# Fitting a minibinder to the exposed aromatics of a PRTase-CE protein

The target is a PRTase-CE domain-containing protein from Enterobacterales, possibly one domain of it. Its N-terminal site presents phenylalanines and isoleucines among lysines, serines and acidic residues. A binder has to cover the greasy side chains without stranding their polar neighbours away from water.

Target sequence: MTAKISKEAFSNFAELSKKSPWVISKADQFFELYDTYCSNNAGRKLIVELLEKFSYLDYSLFSKKIHCLVEDIVTTPNIFDYDTMIVSMTGDSNSDSGQFVLYYMKPILEKFNWRKHKTVNTFGKSYDAYKKIKPIGIVKNLILIDEFIGTGNSALGRYLELEKVFTDKEIPLKIFIKSIVATKEGMDFLSKKGIDVTSQMVIYKGITGSSIKKIDKKKIKTMYKLEEKLSKKYEGRLMPRFGYGRSESLYSREDGNTPNNVFPIFWWCYLENNSHRETMFIRAMGDA

Starting 90-residue minibinder: MSKEELLEELRKFVDRANEDDIPEIIKYIIKLPSKDAFYELAAIIVKLLKKFPNNEIAKEVFDLFYEEWENPDDDNDFDFADALEKLLKR

Backbone model:
Amino acid sequence: MTAKISKEAFSNFAELSKKSPWVISKADQFFELYDTYCSNNAGRKLIVELLEKFSYLDYSLFSKKIHCLVEDIVTTPNIFDYDTMIVSMTGDSNSDSGQFVLYYMKPILEKFNWRKHKTVNTFGKSYDAYKKIKPIGIVKNLILIDEFIGTGNSALGRYLELEKVFTDKEIPLKIFIKSIVATKEGMDFLSKKGIDVTSQMVIYKGITGSSIKKIDKKKIKTMYKLEEKLSKKYEGRLMPRFGYGRSESLYSREDGNTPNNVFPIFWWCYLENNSHRETMFIRAMGDA
Amino acid sequence: MSKEELLEELRKFVDRANEDDIPEIIKYIIKLPSKDAFYELAAIIVKLLKKFPNNEIAKEVFDLFYEEWENPDDDNDFDFADALEKLLKR
Repeated sequence: MTAKISKEAFSNFAELSKKSPWVISKADQFFELYDTYCSNNAGRKLIVELLEKFSYLDYSLFSKKIHCLVEDIVTTPNIFDYDTMIVSMTGDSNSDSGQFVLYYMKPILEKFNWRKHKTVNTFGKSYDAYKKIKPIGIVKNLILIDEFIGTGNSALGRYLELEKVFTDKEIPLKIFIKSIVATKEGMDFLSKKGIDVTSQMVIYKGITGSSIKKIDKKKIKTMYKLEEKLSKKYEGRLMPRFGYGRSESLYSREDGNTPNNVFPIFWWCYLENNSHRETMFIRAMGDA
Repeated sequence: MSKEELLEELRKFVDRANEDDIPEIIKYIIKLPSKDAFYELAAIIVKLLKKFPNNEIAKEVFDLFYEEWENPDDDNDFDFADALEKLLKR
């Protein structure tokens, strides 16, 4: 009842809502962040700047990206449904949206008459699935799928493990990595390793390299001050300053599990005194 | 009726409203003392937009409020109530 919105907070919300309508559903979290958790005017300006360039996929946009991913797959030269396995990067019980992407793709692949391909929900089961496909040796292609590639280290690990398994068995298999969203750094890292990698959206660091070095340094210092209000740990997991791997990511989707590569000011829900706060984006803290 | 009482009634109304109630909510807003309640009204205007983000009338109410918000120095200058009355007639 007595919540009073500051004049500057309201003006910034109104302008953000014009450019980024997704902010409307998060109004309460935005006002709390802007008025309560920003230390000074520099912090408030930085938050607004980062939100203005935030890559948010609502259900409609996410669906379009899944369609684009399927189109990327089915138009890739020299691959066919009968010679291809599509494999989620999901490895274990850890939260992983690769299975979600794979499931969502199914009816879209059907619309493109892809029916003979094999889907594998856990990348470690790829060889077991390969052995069952007849005639033996018909599969030439494997596509590793995930929603988000951050640093690229996890994707590289999955790729190398599969490459070794199939190489050790003398099976000539082309392995692709394809995602909905990837950081520029993750894309470059994987490409430098000679891996065929594509993503439907490439995102850039929110602060570093976005301006001249002097301005970047001031924004970095400002973000450090913002993050000082957050707890340093949660159940043994470190709060990942600037996002995991210092990725400085500005991505989330409607009702999605926010990647830990995103600036934690937007999703880390525990304050320095370990009290809870509402956040603009949600990450299941068991996955932090 | 006091400003605080009118604002609380309006907040409660928005809390329980559906889209069909939006015209009546606007009539409540028109009744508020414009100067004394304007900045306290901001939270309620945001609540209305958040509840009905795709409703064209709710969007127009927000835009009209923001227009007044941006131009506060024009002698209690914005006739927000009049703009809302015109909106209701469309």

All structures and binding effects here are computed, not measured.

The binder starts out using helices 3 and 4. Its A42, V46, F62, F65, Y66 and W69 surround target F10, while its L49 and K50 reach target I24, S25 and D28. Each variant is compared with the baseline, the best design so far. Substitutions always refer to the binder.

## 1. Y66F

According to the structural model, Y66F decreases binding. On helix 4, Y66 lies across target F10, S11, A14, E15 and K18 and hydrogen-bonds to E15. Phenylalanine keeps those neighbours but loses the bond, which suggests that a purely nonpolar ring suits this partly charged spot poorly.

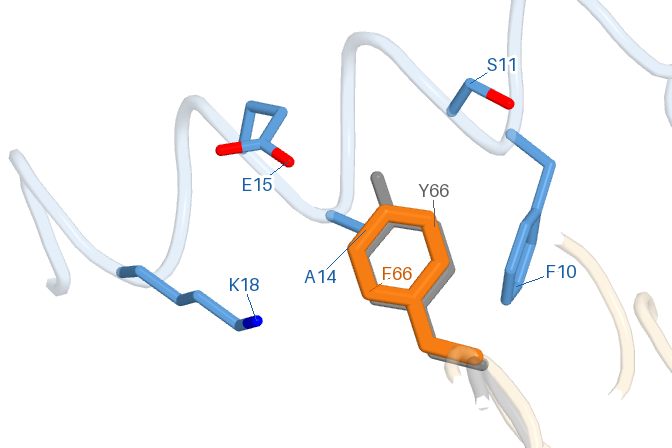
Y66F beside target F10, E15 and K18, with the old side chain gray, the new one orange and target residues blue. Each close-up shows one of several predicted models, with close polar atoms joined by dashes; the text counts only contacts that most of the models share.

## 2. E70H

E70H is predicted to be roughly affinity-neutral. It removes a helix 4 carboxylate that sits near the like charge of target E15, and histidine finds no lasting partner. Binder F38 and Y39 gain contacts near the target's N-terminus, but W69 loses its hold on target F10 and S11, so gains and losses may cancel.

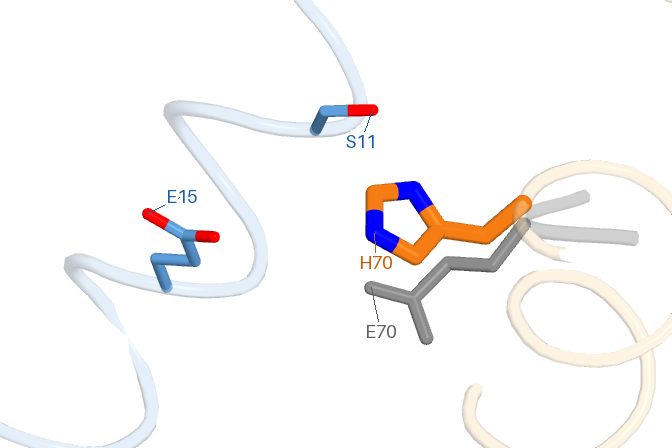
E70H with target S11 and E15.

## 3. Y66H

With Y66H, predicted affinity improves, and this becomes the baseline. Histidine still touches target F10 and A14, but hydrogen-bonds to K18 instead of E15. Binder E70 also gains a hydrogen bond to target S11 and escapes its proximity to E15. A compact polar ring plausibly fits this boundary between greasy and charged surface better.

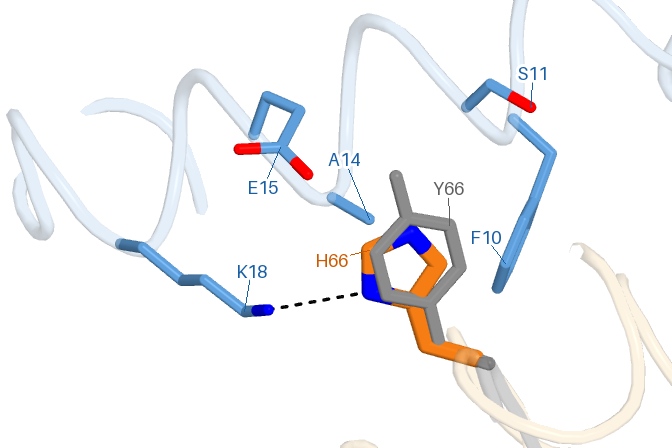
Y66H with target F10, A14, E15 and K18.

## 4. E40Q

Adding E40Q should make little difference to binding. In the baseline, E40 on helix 3 forms a salt bridge with target K4, whereas glutamine makes no persistent contact. The pair probably contributes little, as is common when water competes for both charges. E40 stays.

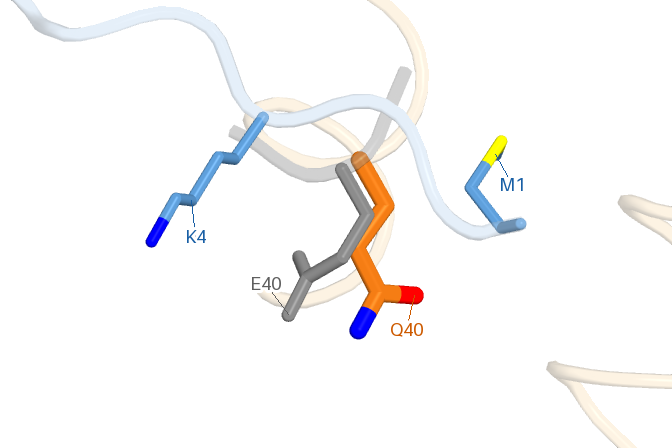
E40Q near target M1 and K4.

## 5. E40Q, W69Y and L84I

The model has E40Q, W69Y and L84I together greatly decreasing binding. W69 on helix 4 rests against target K7 and F10 and hydrogen-bonds to S11 and the K7 backbone. Tyrosine retains only the side-on contact with K7. Q40 touches target K4 without a salt bridge, and position 84 on helix 5 stays off the interface.

Since E40Q alone is neutral, losing the indole is the likeliest cause, though L84I could disturb the binder's fold.

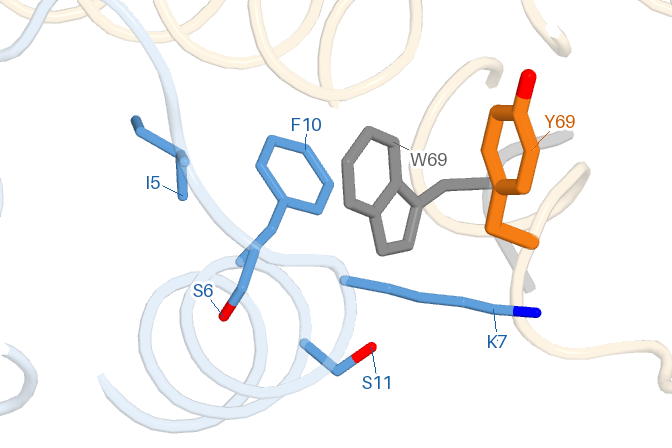
W69Y with target K7, F10 and S11.

## 6. E40Q, L49K and D63E

Combining E40Q, L49K and D63E is predicted to reduce affinity. On helix 3, K49 still meets target I24, but brings a charge to a hydrophobic contact. On helix 4, E63 loses the marginal contact D63 has with target K18, and Q40 lets go of target K4. The lysine is a reasonable suspect, but it is not tested alone.

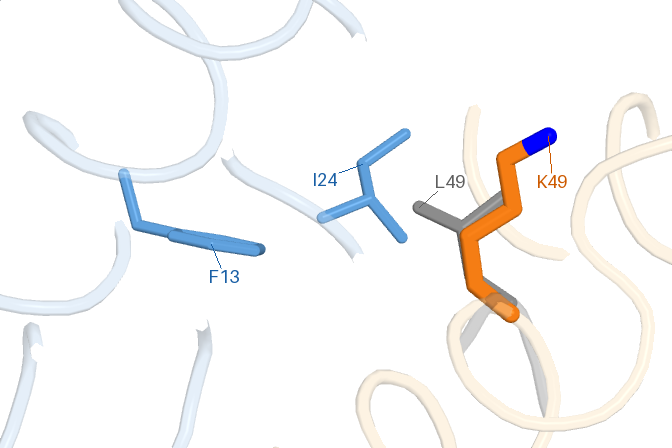
L49K with target F13 and I24.

## 7. E40D, P53V and F62N

With E40D, P53V and F62N, predicted affinity falls sharply. The model cannot place this binder reliably, so only the old contacts are informative. F62 on helix 4 covers target F10, F13 and A14, a job poorly suited to small, polar asparagine. However, replacing a loop proline that grazes target I24, or shortening the acid paired with target K4, may also contribute.

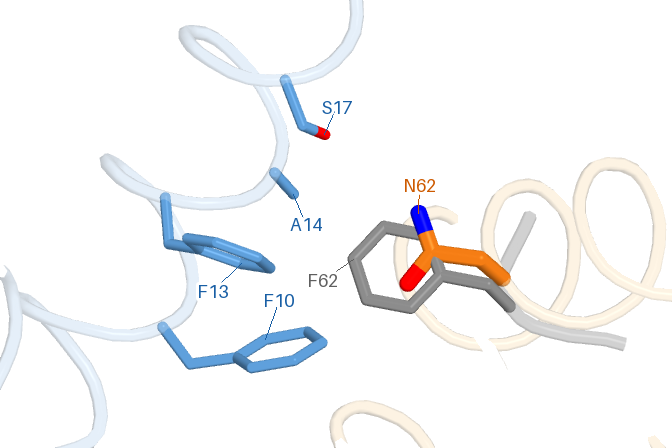
F62N with target F10, F13 and A14.

## 8. A37E, V46I and D82E

Adding A37E, V46I and D82E should make binding much weaker. On helix 3, isoleucine touches the same target F10, F13 and F31 as valine, while positions 37 and 82 have no stable target contacts before or after. The contacts do not explain the drop. Crowding by the extra carbon is possible, as are effects on the binder itself.

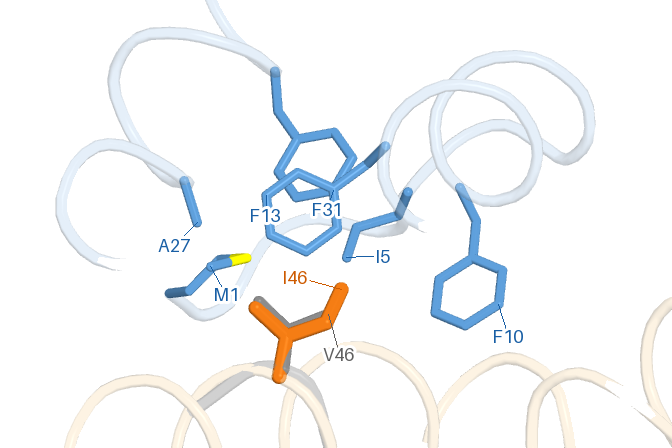
V46I among target F10, F13 and F31.

## 9. H66P

In the model, H66P greatly decreases binding. Proline keeps target F10 but loses A14 and the K18 hydrogen bond. Binder W69 and E70 also lose their bonds to the target's K7 backbone and S11, respectively. Proline has no backbone NH to donate, so it may distort helix 4.

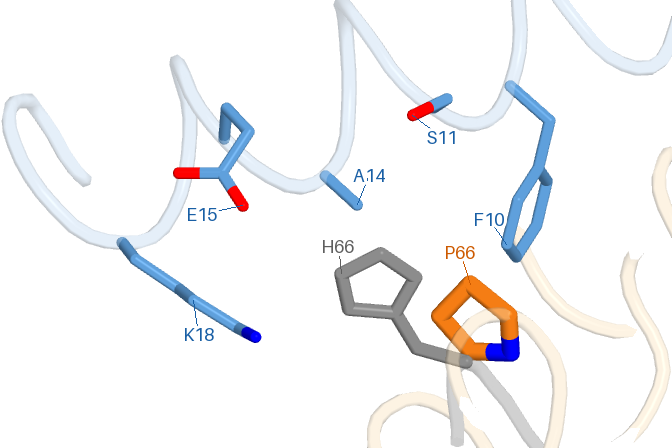
H66P with target F10, A14 and K18.

## 10. K50Y

K50Y is predicted to be strongly affinity-reducing. Tyrosine preserves this helix 3 position's contacts with target I24 and S25 but cannot form the salt bridge to D28. This charge pair appears to matter far more than the one at target K4, although the ring's bulk may add to the cost.

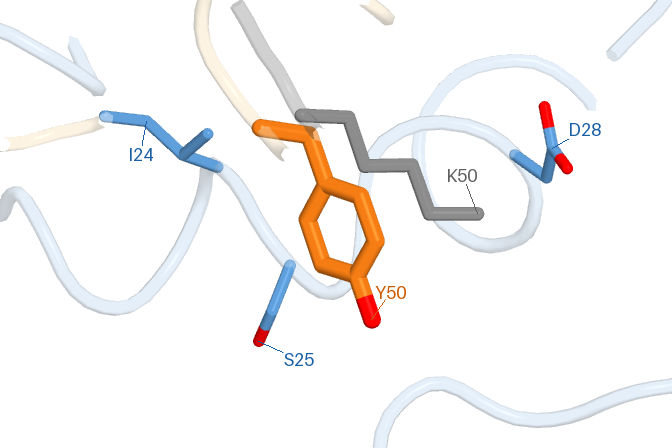
K50Y with target I24, S25 and D28.

## 11. H66I

With H66I, predicted affinity drops far below the baseline. Isoleucine still touches target F10 and A14 but cannot hydrogen-bond to K18, and binder W69 and E70 lose the same bonds as with proline. New contacts from binder Y39 do not compensate. As with Y66F, covering the nonpolar surface seems insufficient here.

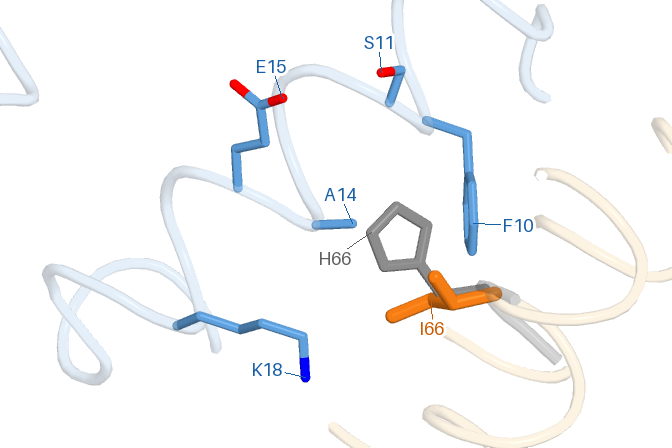
H66I with target F10, A14 and K18.

## 12. K50F, F65W and H66Q

Adding K50F, F65W and H66Q should weaken binding greatly. No trustworthy bound arrangement emerges. The substitutions remove the charge paired with target D28, enlarge a ring beside target F10 and replace the histidine bonded to target K18. K50Y makes the lost lysine a suspect, but the blame cannot be divided.

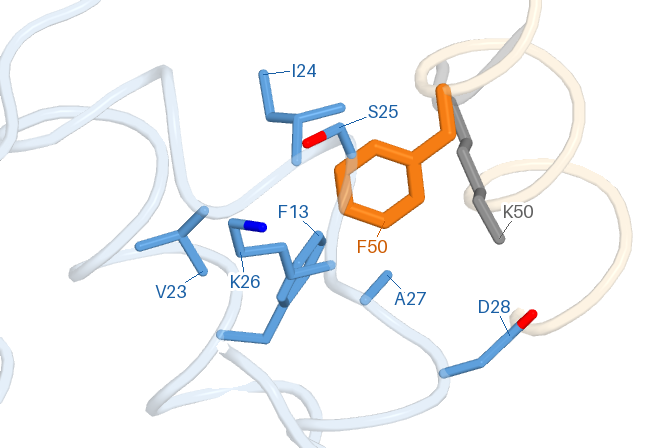
K50F near target I24, S25 and D28, with the variant laid onto the earlier design's pose.

## 13. F65L

The model indicates that F65L decreases binding. Leucine on helix 4 still reaches target F10, but binder W69 no longer does, and gains at binder F38 and Y39 do not make up for it. The flat phenyl ring may help organise the aromatic cluster around F10.

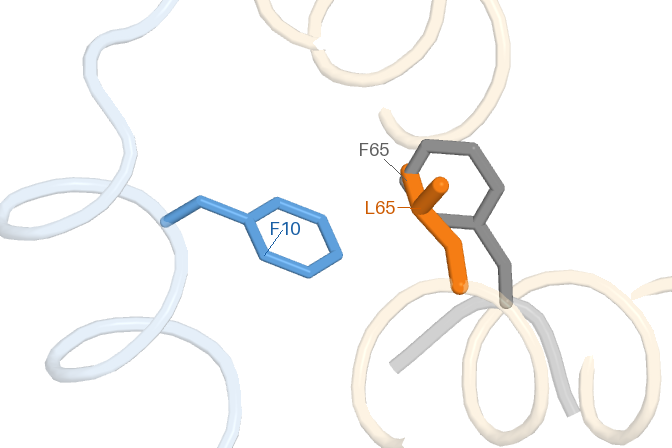
F65L beside target F10.

## 14. V46A

V46A comes out as a large predicted loss of affinity. Valine touches target F10, F13 and F31, whereas alanine reaches only F31. Removing two methyl groups probably leaves a gap in the middle of the hydrophobic interface.

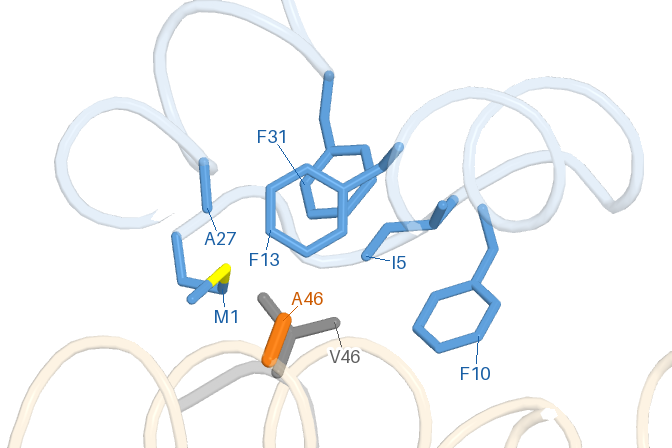
V46A among target F10, F13 and F31.

## 15. F38Y, Y39E and A42G

With F38Y, Y39E and A42G, predicted affinity improves greatly, and all three enter the baseline. On helix 3, Y39 has no steady target contact, but E39 lies along target K4, I5 and S6 and forms a backbone-to-backbone hydrogen bond with I5. Where A42 rests on target F10, glycine only brushes I5 and F10. Binder A43 and V46 both gain target I5, while position 38 stays out of contact.

Removing the methyl may let the target's N-terminal loop settle closer, and glutamate may suit its lysine-bearing surroundings. No substitution is isolated, however. The same backbone bond also appears with Y39 in neutral and weaker variants, so it cannot explain the gain alone.

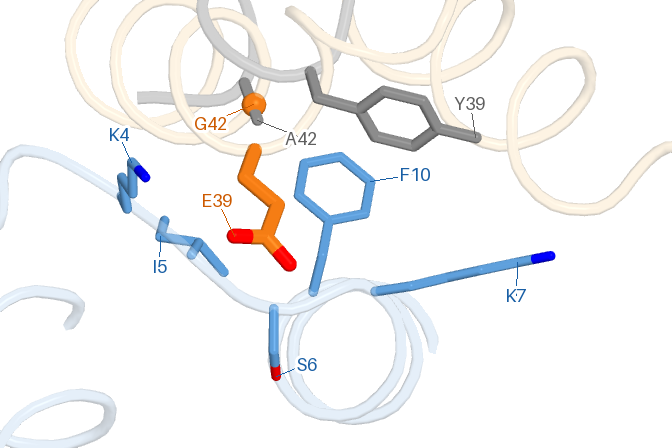
Y39E and A42G with target K4, I5, S6 and F10.

## 16. K47F, L49Y and E70Y

Adding K47F, L49Y and E70Y should make binding weaker. On helix 3, F47 and Y49 keep the existing contacts with target M1 and I24, respectively. Y70 touches target S11 but loses the hydrogen bond E70 makes to it. The rings find no new partners, and the lost bond is one possible cause.

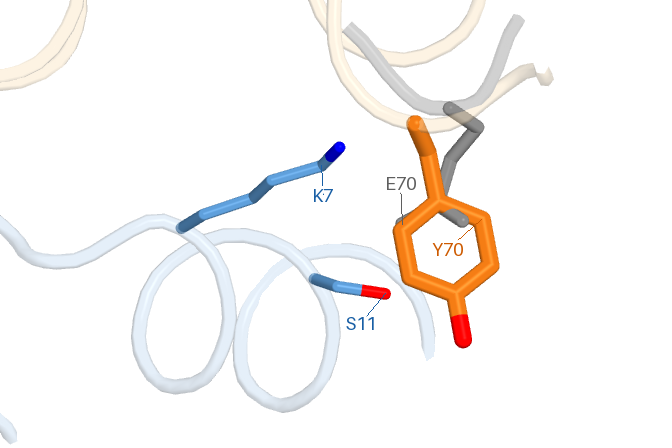
E70Y with target K7 and S11.

## What this target wants

The best design is variant 15, carrying F38Y, Y39E, A42G and Y66H. It is predicted to bind far better than the start, with a confidently modelled interface.

Final sequence: MSKEELLEELRKFVDRANEDDIPEIIKYIIKLPSKDAYEELGAIIVKLLKKFPNNEIAKEVFDLFHEEWENPDDDNDFDFADALEKLLKR

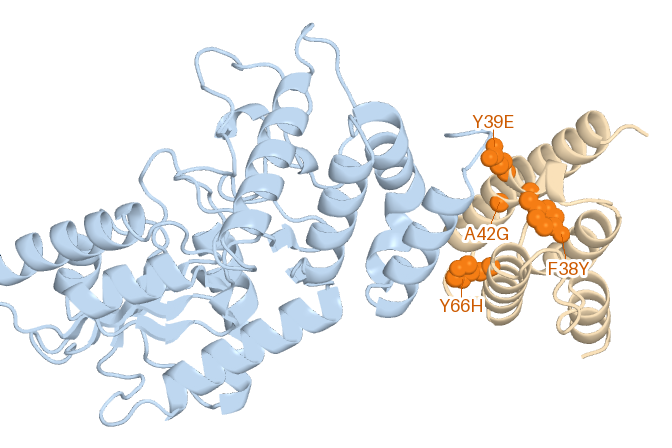
The final complex, with the target pale blue, the binder pale orange and side chains that differ from the start as orange spheres.

The predictions favor a closely fitted hydrophobic centre. Binder V46 sits among target I5, F10, F13 and F31, and binder F62, F65 and W69 enclose F10. Valine at 46 and phenylalanine at 65 have single-substitution support. The case for F62, W69 and for L49 against target I24 rests on contacts and combined substitutions.

At the rim, they favor lysine at binder position 50 for target D28 and a compact polar ring at 66. Histidine is the best residue tried there, although its bond to target K18 is not a steady feature of the final model. Binder E70 offers a hydrogen bond to target S11, while binder E40's salt bridge looks dispensable. For the target's N-terminal loop, the favored combination is binder Y38, E39 and G42, with A43 alongside.

In these models, the things to avoid are shrinking V46, trading away the aromatics around target F10, replacing K50 with a ring, and putting proline or a purely nonpolar side chain at position 66.